The target was a galectin from the Tasmanian devil, Sarcophilus harrisii, a member of a family of sugar-binding proteins. The site was a charge-rich patch of strands and neighbouring loops, and the binder was a 122-residue nanobody.

Target sequence: MMPGMTLKLKGKITDDSDGFVINLGHSPKDIVLHFNPRFEEDVIVCNSQVCGKWQKEYRDDHLCFEPGDEIKLLVTFDEDEFQVKLPDGYQVTFPNRESCCHISYCCVKGGFSLTAFKLE

Starting nanobody: QVQLQESGGGLVQAGGSLRLSCAVSGSFFGILVADWYRQAPGKQRELVASLKASGRTDYADSVKGRFTITRDNAKNTVYLQMNSLKPEDTAVYYCHALVQLGEYGDDRDRYWGQGTQVTVSS

Computed backbone of the complex, before any changes:
């Protein structure tokens, strides 16, 4: 995935989920975007991971979906930031801390049943 | 090393009001979720009110319109304003918090206070 491309993820959030994770980066331990909606806290947490070490958390209170929903997420980035477009059109913004120009790793964890994955 | 201390409980007549306070002290980065629970004798502990860092609140149906949860971030204190008290509100009230201990990820934990008795006489 390169700057100017759009990653489209579709899936269903499990009914009893505490949250889910979408990780983008270079490896399981080198994550440039960790995207973690948390339903107990009513927040979206974003972070990065460098050599297996979590960095400073970014929190966005705009959580517009809930367990049981089918949702679409659109991810884009440039040298300065990542943007995740939520189902209601709101965009969560997170800094590109490493000025990354290439994403080679994607992982989806937790209560999100991925049904479509499209890079364009 | 986070401590929660409740205060403001006591005996009050039906129809009266009390304000409970929960002071959060120790070494921490912030309060993510603050809750009040209560437990009457012979009953299970129940959630009464919840306050998220976003400002979103939730209440048990039995207390809606009568109880209000708030917080003072400068004092790290959570409040429960209890109005129009009824004998069925008699319980030990517990403060609970999900606390962020550090600025980096996965550094959070849950803490409980020791409880404060609220007794509502008819």
């Amino acid at each position: 995935m390169m700057p100017g491309m759009t990653l489209k993820l579709k899936g269903k959030i499990t009914d009893d989920s505490d949250g889910f994770v979408i990780n983008l980066g270079h490896s399981p331990k080198d994550i440039v975007l960790h995207f973690n909606p948390r339903f107990e806290e009513d927040v979206i947490v974003c972070n990065s991971q460098v050599c297996g070490k979590w960095q400073k958390e970014y929190r966005d209170d705009h959580l517009c979906f809930e367990p049981g929903d089918e949702i679409k997420l659109l991810v884009t980035f440039d040298e300065d930031e990542f943007q995740v477009k939520l189902p209601d059109g709101y965009q969560v913004t997170f800094p590109n801390r490493e000025s990354c120009c290439h994403i080679s790793y994607c992982c989806v964890k937790g209560g999100f049943s991925l049904t479509a994955f499209k890079l364009e | 090393q986070v401590q929660l201390q409740e205060s403001g409980g006591g005996l009050v007549q039906a129809g009266g009001s009390l304000r409970l306070s929960c002071a959060v002290s120790g070494s921490f980065f912030g309060i993510l979720v603050a809750d009040w629970y209560r437990q009457a004798p012979g009953k299970q502990r129940e959630l009464v009110a919840s306050l998220k860092a976003s400002g979103r609140t939730d209440y048990a149906d039995s207390v809606k319109g009568r109880f209000t949860i708030t917080r003072d971030n400068a004092k790290n204190t959570v409040y429960l304003q209890m109005n129009s008290l009824k004998p069925e509100d008699t319980a030990v009230y517990y403060c609970h918090a999900l606390v962020q201990l550090g600025e980096y990820g996965d550094d959070r934990d849950r803490y409980w206070g020791q409880g404060t008795q609220v007794t509502v006489s008819s």

All structures and binding outcomes here came from computer prediction, with nothing measured at the bench. Numbering runs sequentially along each chain and follows no antibody scheme. Each mutant was built on, and compared with, the current lead, initially the starting nanobody. Swapped residues always belong to the binder.

The first mutant was Lys52Arg in CDR2, where the lysine hydrogen-bonded to the backbone of the target's Glu40. What this swap did, basically, was reduce predicted binding. No reliable pose emerged. The charge was conserved, so arginine's broader tip may have fitted poorly against that backbone.

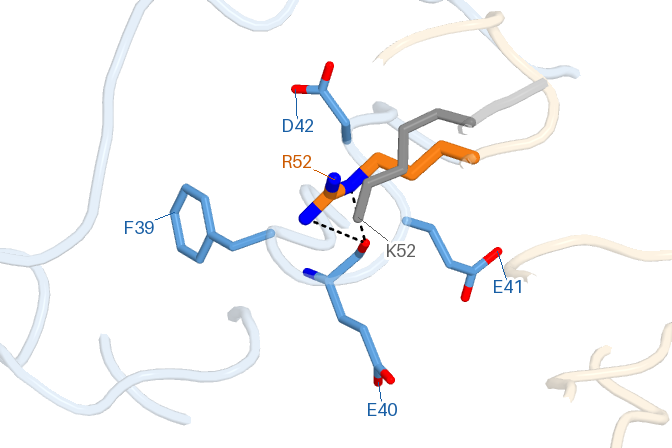
Lys52Arg near target residues Glu40 to Asp42, with the old side chain gray, the new one orange and the target's residues blue. In every panel, a dashed line is a polar contact in that particular model; the text follows the consensus of the predictions, so the two can differ.

Glu103Tyr replaced a CDR3 residue that formed a salt bridge with the target's Lys56. Where this swap was made, predicted affinity fell sharply, and the binder could not be placed with confidence. Tyrosine has no negative charge to offer lysine, which could explain the loss.

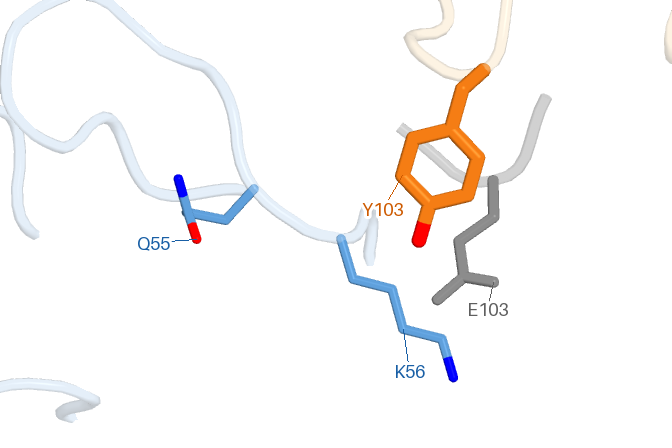
Glu103Tyr beside the target's Gln55 and Lys56.

Next, Glu103Lys reversed that same charge, while Leu98Val shortened a CDR3 residue resting against the target's Glu41. Predicted binding, given this pair, dropped steeply, with no dependable pose. Lysine facing lysine was a plausible problem, but valine's shorter reach could also have contributed.

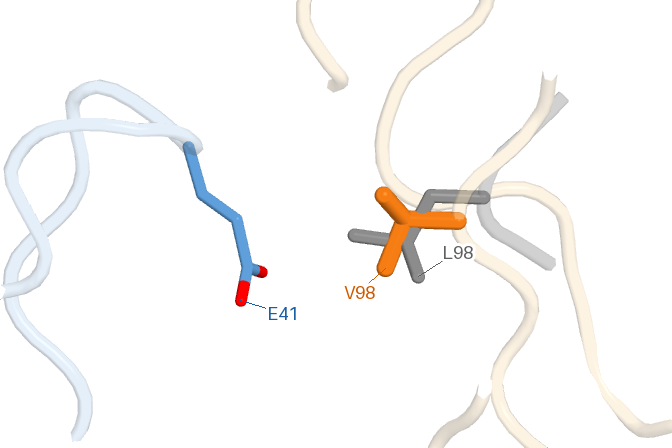
Leu98Val beside the target's Glu41.

Leu32Ala trimmed a CDR1 residue that only grazed the target's Glu41 and Arg59. With the binder taking on this swap, the result was a large predicted loss of binding. The pose became uncertain. Such light contacts hardly explained it, so perhaps the leucine supported the loop's shape.

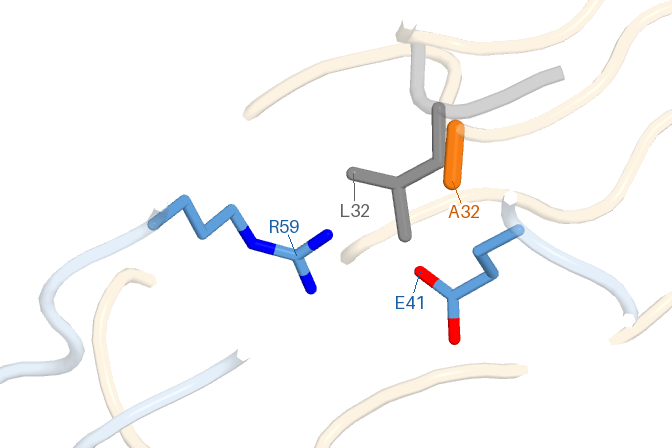
Leu32Ala near the target's Glu41 and Arg59.

Ser54Asp and Gly105Arg came together. Ser54 in CDR2 lay against the target's Asp61, and Gly105 in CDR3 brushed its Asn47, Trp54, Gln55 and Glu57. What the pair did was cut predicted binding heavily, leaving no convincing pose. Aspartate might have repelled Asp61, or arginine might have crowded the space around the glycine.

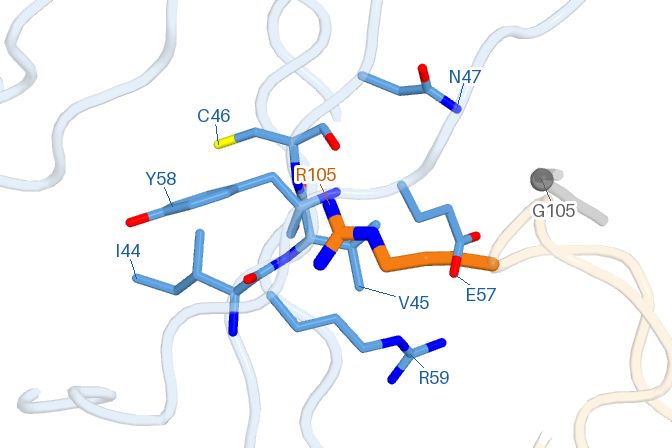
Gly105Arg laid onto the earlier design's pose, near target residues including Asn47, Glu57 and Arg59.

Gly105Ser put a small hydroxyl side chain at that same lightly touching position. Here the binder's predicted affinity climbed, and this mutant became the current lead. Ser105 hydrogen-bonded to the target's Arg38, Glu57 and Arg59, with its backbone also engaging the first two. The binder's Tyr104 shifted from the target's Lys56 onto Trp54, while its Val33 and Asp35 came near Glu40, the latter an unfavorable charge match. Serine probably suited the spot because it can donate and accept hydrogen bonds while adding little bulk.

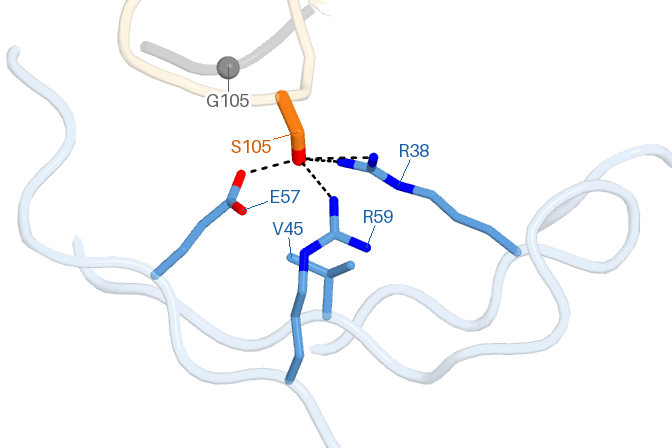
Gly105Ser, with the old binder laid onto the new pose, near the target's Arg38, Val45, Glu57 and Arg59.

Asp106Trp and Arg110Tyr then changed CDR3 residues that had, respectively, a hydrogen bond to the target's Trp54 and a salt bridge to its Glu40. Predicted binding, given both, stayed about level, so the lead was unchanged. Trp106 settled against the target's Asp18, Gly19 and Arg38, and Tyr110 touched and hydrogen-bonded to Glu40. The binder's Arg108 gained a salt bridge to Glu40 but stopped leaning on Arg38. The new contacts seemed to offset those given up.

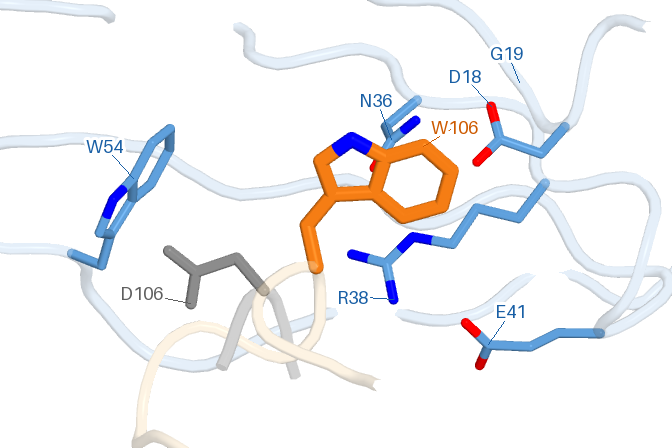
Asp106Trp among target residues including Asp18, Gly19, Arg38 and Trp54.

Leu32Met revisited the CDR1 leucine, which in the current lead sat against the target's Glu41. The result was a major loss of predicted binding. Methionine still touched Glu41, so the contacts gave no explanation. Together with the alanine mutant, this suggested that leucine's particular shape mattered.

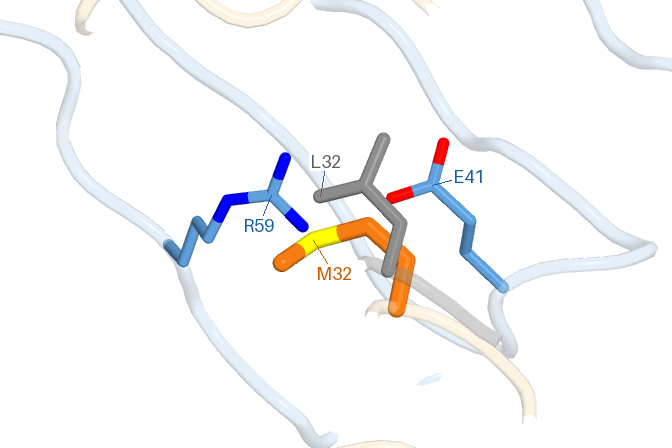
Leu32Met near the target's Glu41 and Arg59.

Asp106Trp was then tried alone, replacing the hydrogen-bond partner of the target's Trp54. What it did was reduce predicted binding greatly. This time the tryptophan only skimmed the target's Arg38, Trp54 and Glu57. The binder's Ser105 lost its backbone bond to Arg38, and its Val33 left Glu40. Apparently the big ring had found a good seat only in the company of Tyr110.

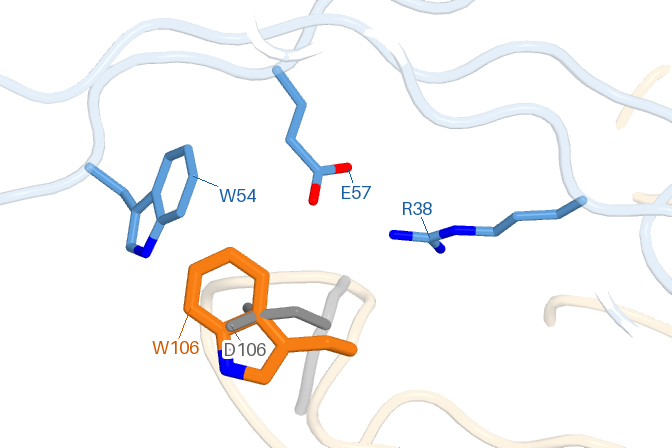
Asp106Trp near the target's Arg38, Trp54 and Glu57.

Tyr104Trp and Ser105Arg enlarged adjacent residues. Tyr104 had rested on the target's Trp54 and hydrogen-bonded to its backbone, while Ser105 bonded to Arg38, Glu57 and Arg59. Where both swaps were made, modelled affinity plunged and no trustworthy pose remained. An arginine between the target's own arginines looked unfavorable, though the tryptophan could have shared the blame.

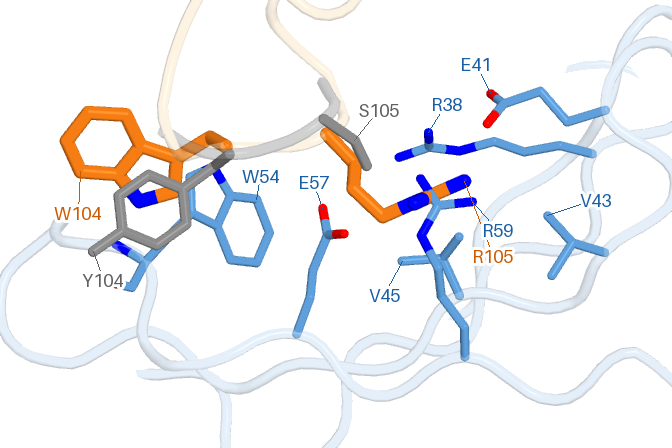
Ser105Arg and Tyr104Trp laid onto the earlier design's pose, near target residues including Arg38, Trp54, Glu57 and Arg59.

Lys52Gln was paired with Tyr104Asn. The lysine had bonded to the target's Glu40 backbone and touched Asp42, and the tyrosine had engaged Trp54. Predicted binding, given these swaps, dropped. Gln52 kept the backbone bond but leaned on Glu41 instead, Asn104 touched Trp54 without the hydrogen bond, and the binder's Asp106 gained a salt bridge to Arg38. Losing a positive charge by the acidic loop, or the aromatic ring by Trp54, may have outweighed that gain.

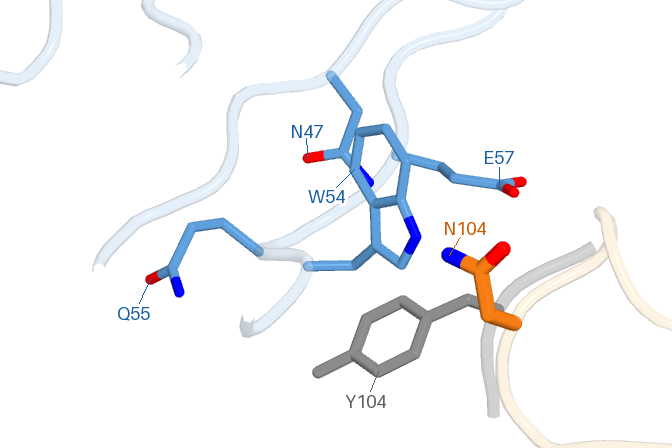
Tyr104Asn near the target's Asn47, Trp54, Gln55 and Glu57.

Tyr104Glu again replaced the ring on the target's Trp54, this time alongside Arg108Gly. That CDR3 arginine had a salt bridge to the target's Glu41 and lay against Arg38 despite their like charges. The result was a large computed loss of binding, without a credible pose. Any relief from repulsion was probably small beside the lost packing and salt bridge.

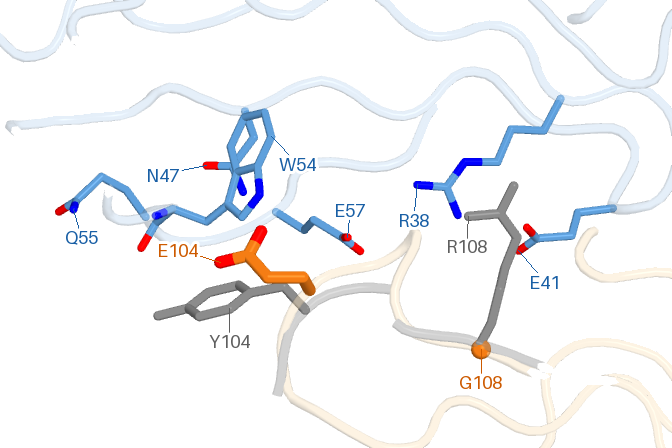
Tyr104Glu and Arg108Gly laid onto the earlier design's pose, near target residues including Arg38, Glu41 and Trp54.

Val33Arg and Lys52Arg both faced the target's acidic loop, where Val33 in CDR1 nestled against Glu40 and Glu41, and Lys52 contacted Glu40 and Asp42. What they did together was weaken predicted binding severely. The pose was unresolved, so bulk may have overridden the charge match. Lys52Arg had already hurt alone, leaving the share of Val33Arg unclear.

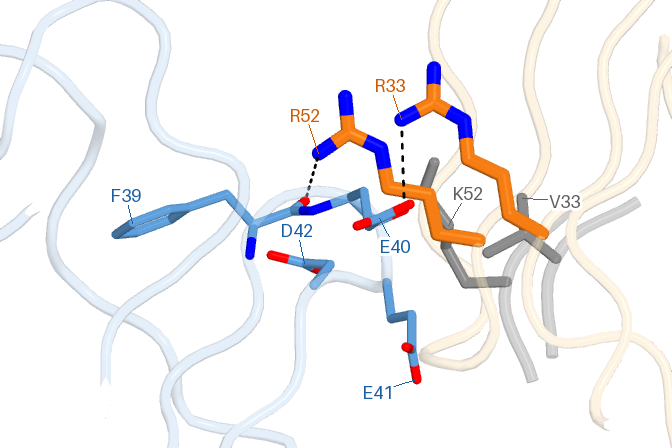
Lys52Arg and Val33Arg beside target residues Phe39 to Asp42.

Leu98Ile and Ser105Thr altered the residue against the target's Glu41 and the one bonding to Arg38, Glu57 and Arg59. With these swaps, predicted affinity slipped a long way, and no firm placement was found. Both introduce branching next to the backbone, which could have strained CDR3 at either position.

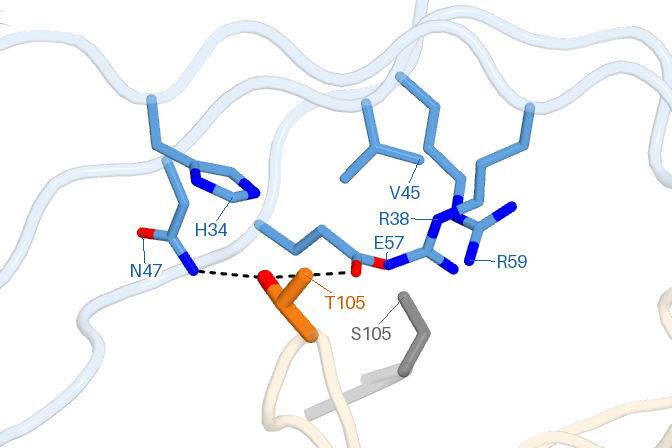
Ser105Thr among target residues including Arg38, Glu57 and Arg59.

Arg110Tyr was next tried alone, replacing the arginine salt-bridged to the target's Glu40. Predicted binding, given this swap, declined. Tyr110 scarcely reached Glu40, and the binder's Val33 lost contact with it too, so the missing charge pair was a likely cause. Asp106Trp and Arg110Tyr had thus each hurt separately while breaking even together, a reminder that swaps need not add up.

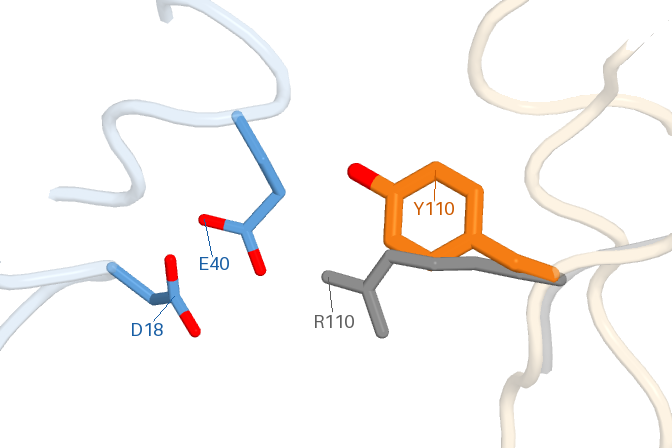
Arg110Tyr near the target's Asp18 and Glu40.

Gln100Lys and Gly102Leu changed CDR3 positions with no consistent target contact in the current lead, although Gln100 had hydrogen-bonded to the target's Glu57 in the starting design. The result was an improvement in predicted binding, and this mutant became the current lead. Lys100 lay against Glu57 and formed a salt bridge, while Leu102 still had no regular partner. The binder's Asp106 paired with the target's Arg38, though it also neared the like-charged Glu57. Its Ser105 let go of Arg38, and its Tyr104 moved from Trp54 back to Lys56. The new salt bridges offered a likely explanation, but leucine might have helped by restricting the loop, and neither swap was tested alone.

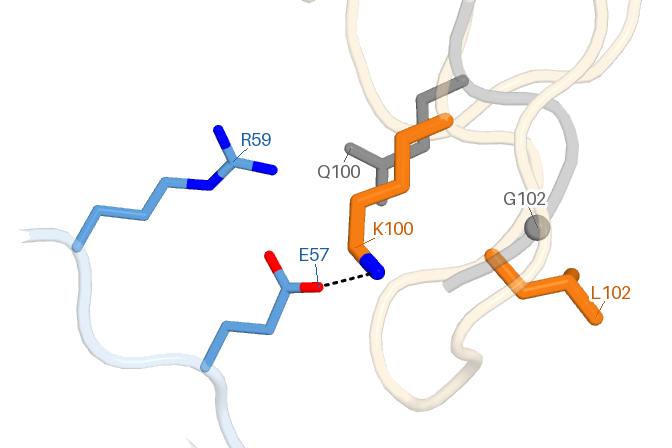
Gln100Lys and Gly102Leu near the target's Glu57 and Arg59.

Ala53Ser added a hydroxyl to a CDR2 residue with no lasting target contact. What it did, basically, was leave predicted binding about as it was, and it was not kept. Ser53 just brushed the target's Arg59, and the binder's Asp35 eased away from Glu40, apparently too little to matter.

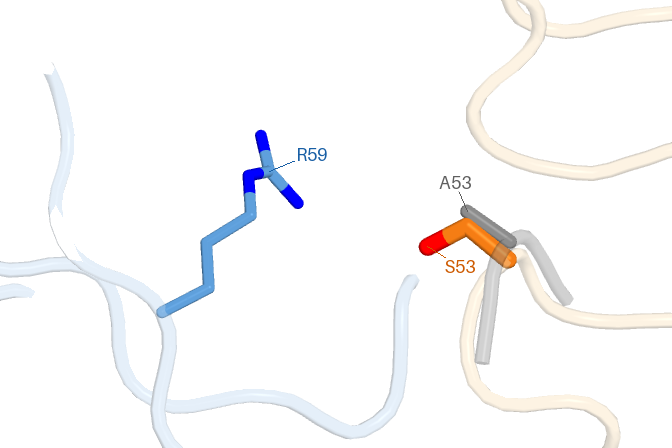
Ala53Ser near the target's Arg59.

Leu32Ile and Arg56Lys were conservative swaps of the leucine on the target's Glu41 and a CDR2 arginine that lay against Asp42 in a salt bridge. Where both were made, predicted affinity fell drastically, with no secure pose. That fitted the earlier sensitivity of Leu32, though lysine might also have held Asp42 less well.

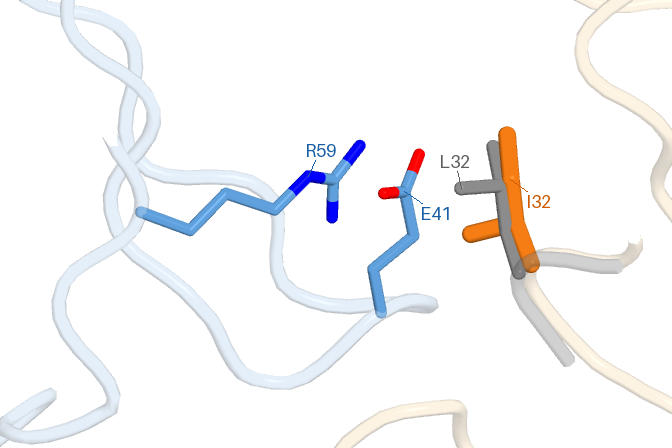
Leu32Ile near the target's Glu41 and Arg59.

The best design overall carried Gly105Ser, Gln100Lys and Gly102Leu. Its predicted binding was far better than the start's, with moderate confidence in the modelled interface.

Final nanobody: QVQLQESGGGLVQAGGSLRLSCAVSGSFFGILVADWYRQAPGKQRELVASLKASGRTDYADSVKGRFTITRDNAKNTVYLQMNSLKPEDTAVYYCHALVKLLEYSDDRDRYWGQGTQVTVSS

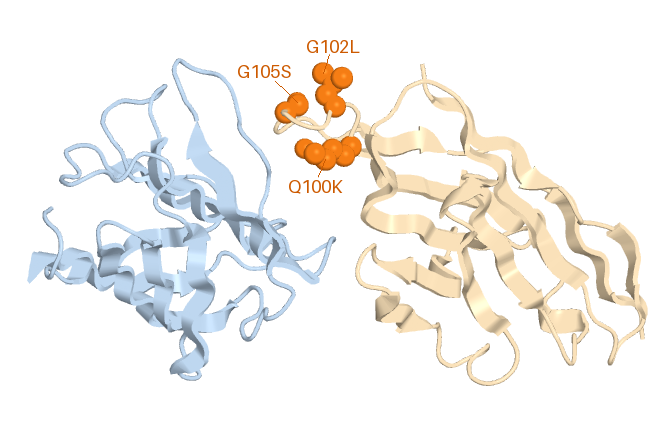
The final complex, with the target pale blue, the binder pale orange and side chains that differ from the start as orange spheres.

For this target, the predictions favored a binder that met the acidic loop of Glu40, Glu41 and Asp42 with positive side chains: Lys52, Arg56, Arg108 and Arg110. Beside those, they favored compact hydrophobic packing from Leu32, Val33 and Leu98. Across the rest of the site, the preferred arrangement had Lys100 pairing with the target's Glu57, Asp106 pairing with its Arg38, and Tyr104 along its Trp54 to Lys56 stretch. The binder's position 105 did best with a small, polar serine, and 103 with its original glutamate.

The predictions argued against replacing Leu32, putting arginine at 52, or changing Asp106 or Arg110 to an aromatic on its own. Bulk at 105 and branching near the backbone at 98 also looked risky, though that evidence came only from paired swaps. Matching the target's charges appeared useful only when the side chain's size and shape fitted too.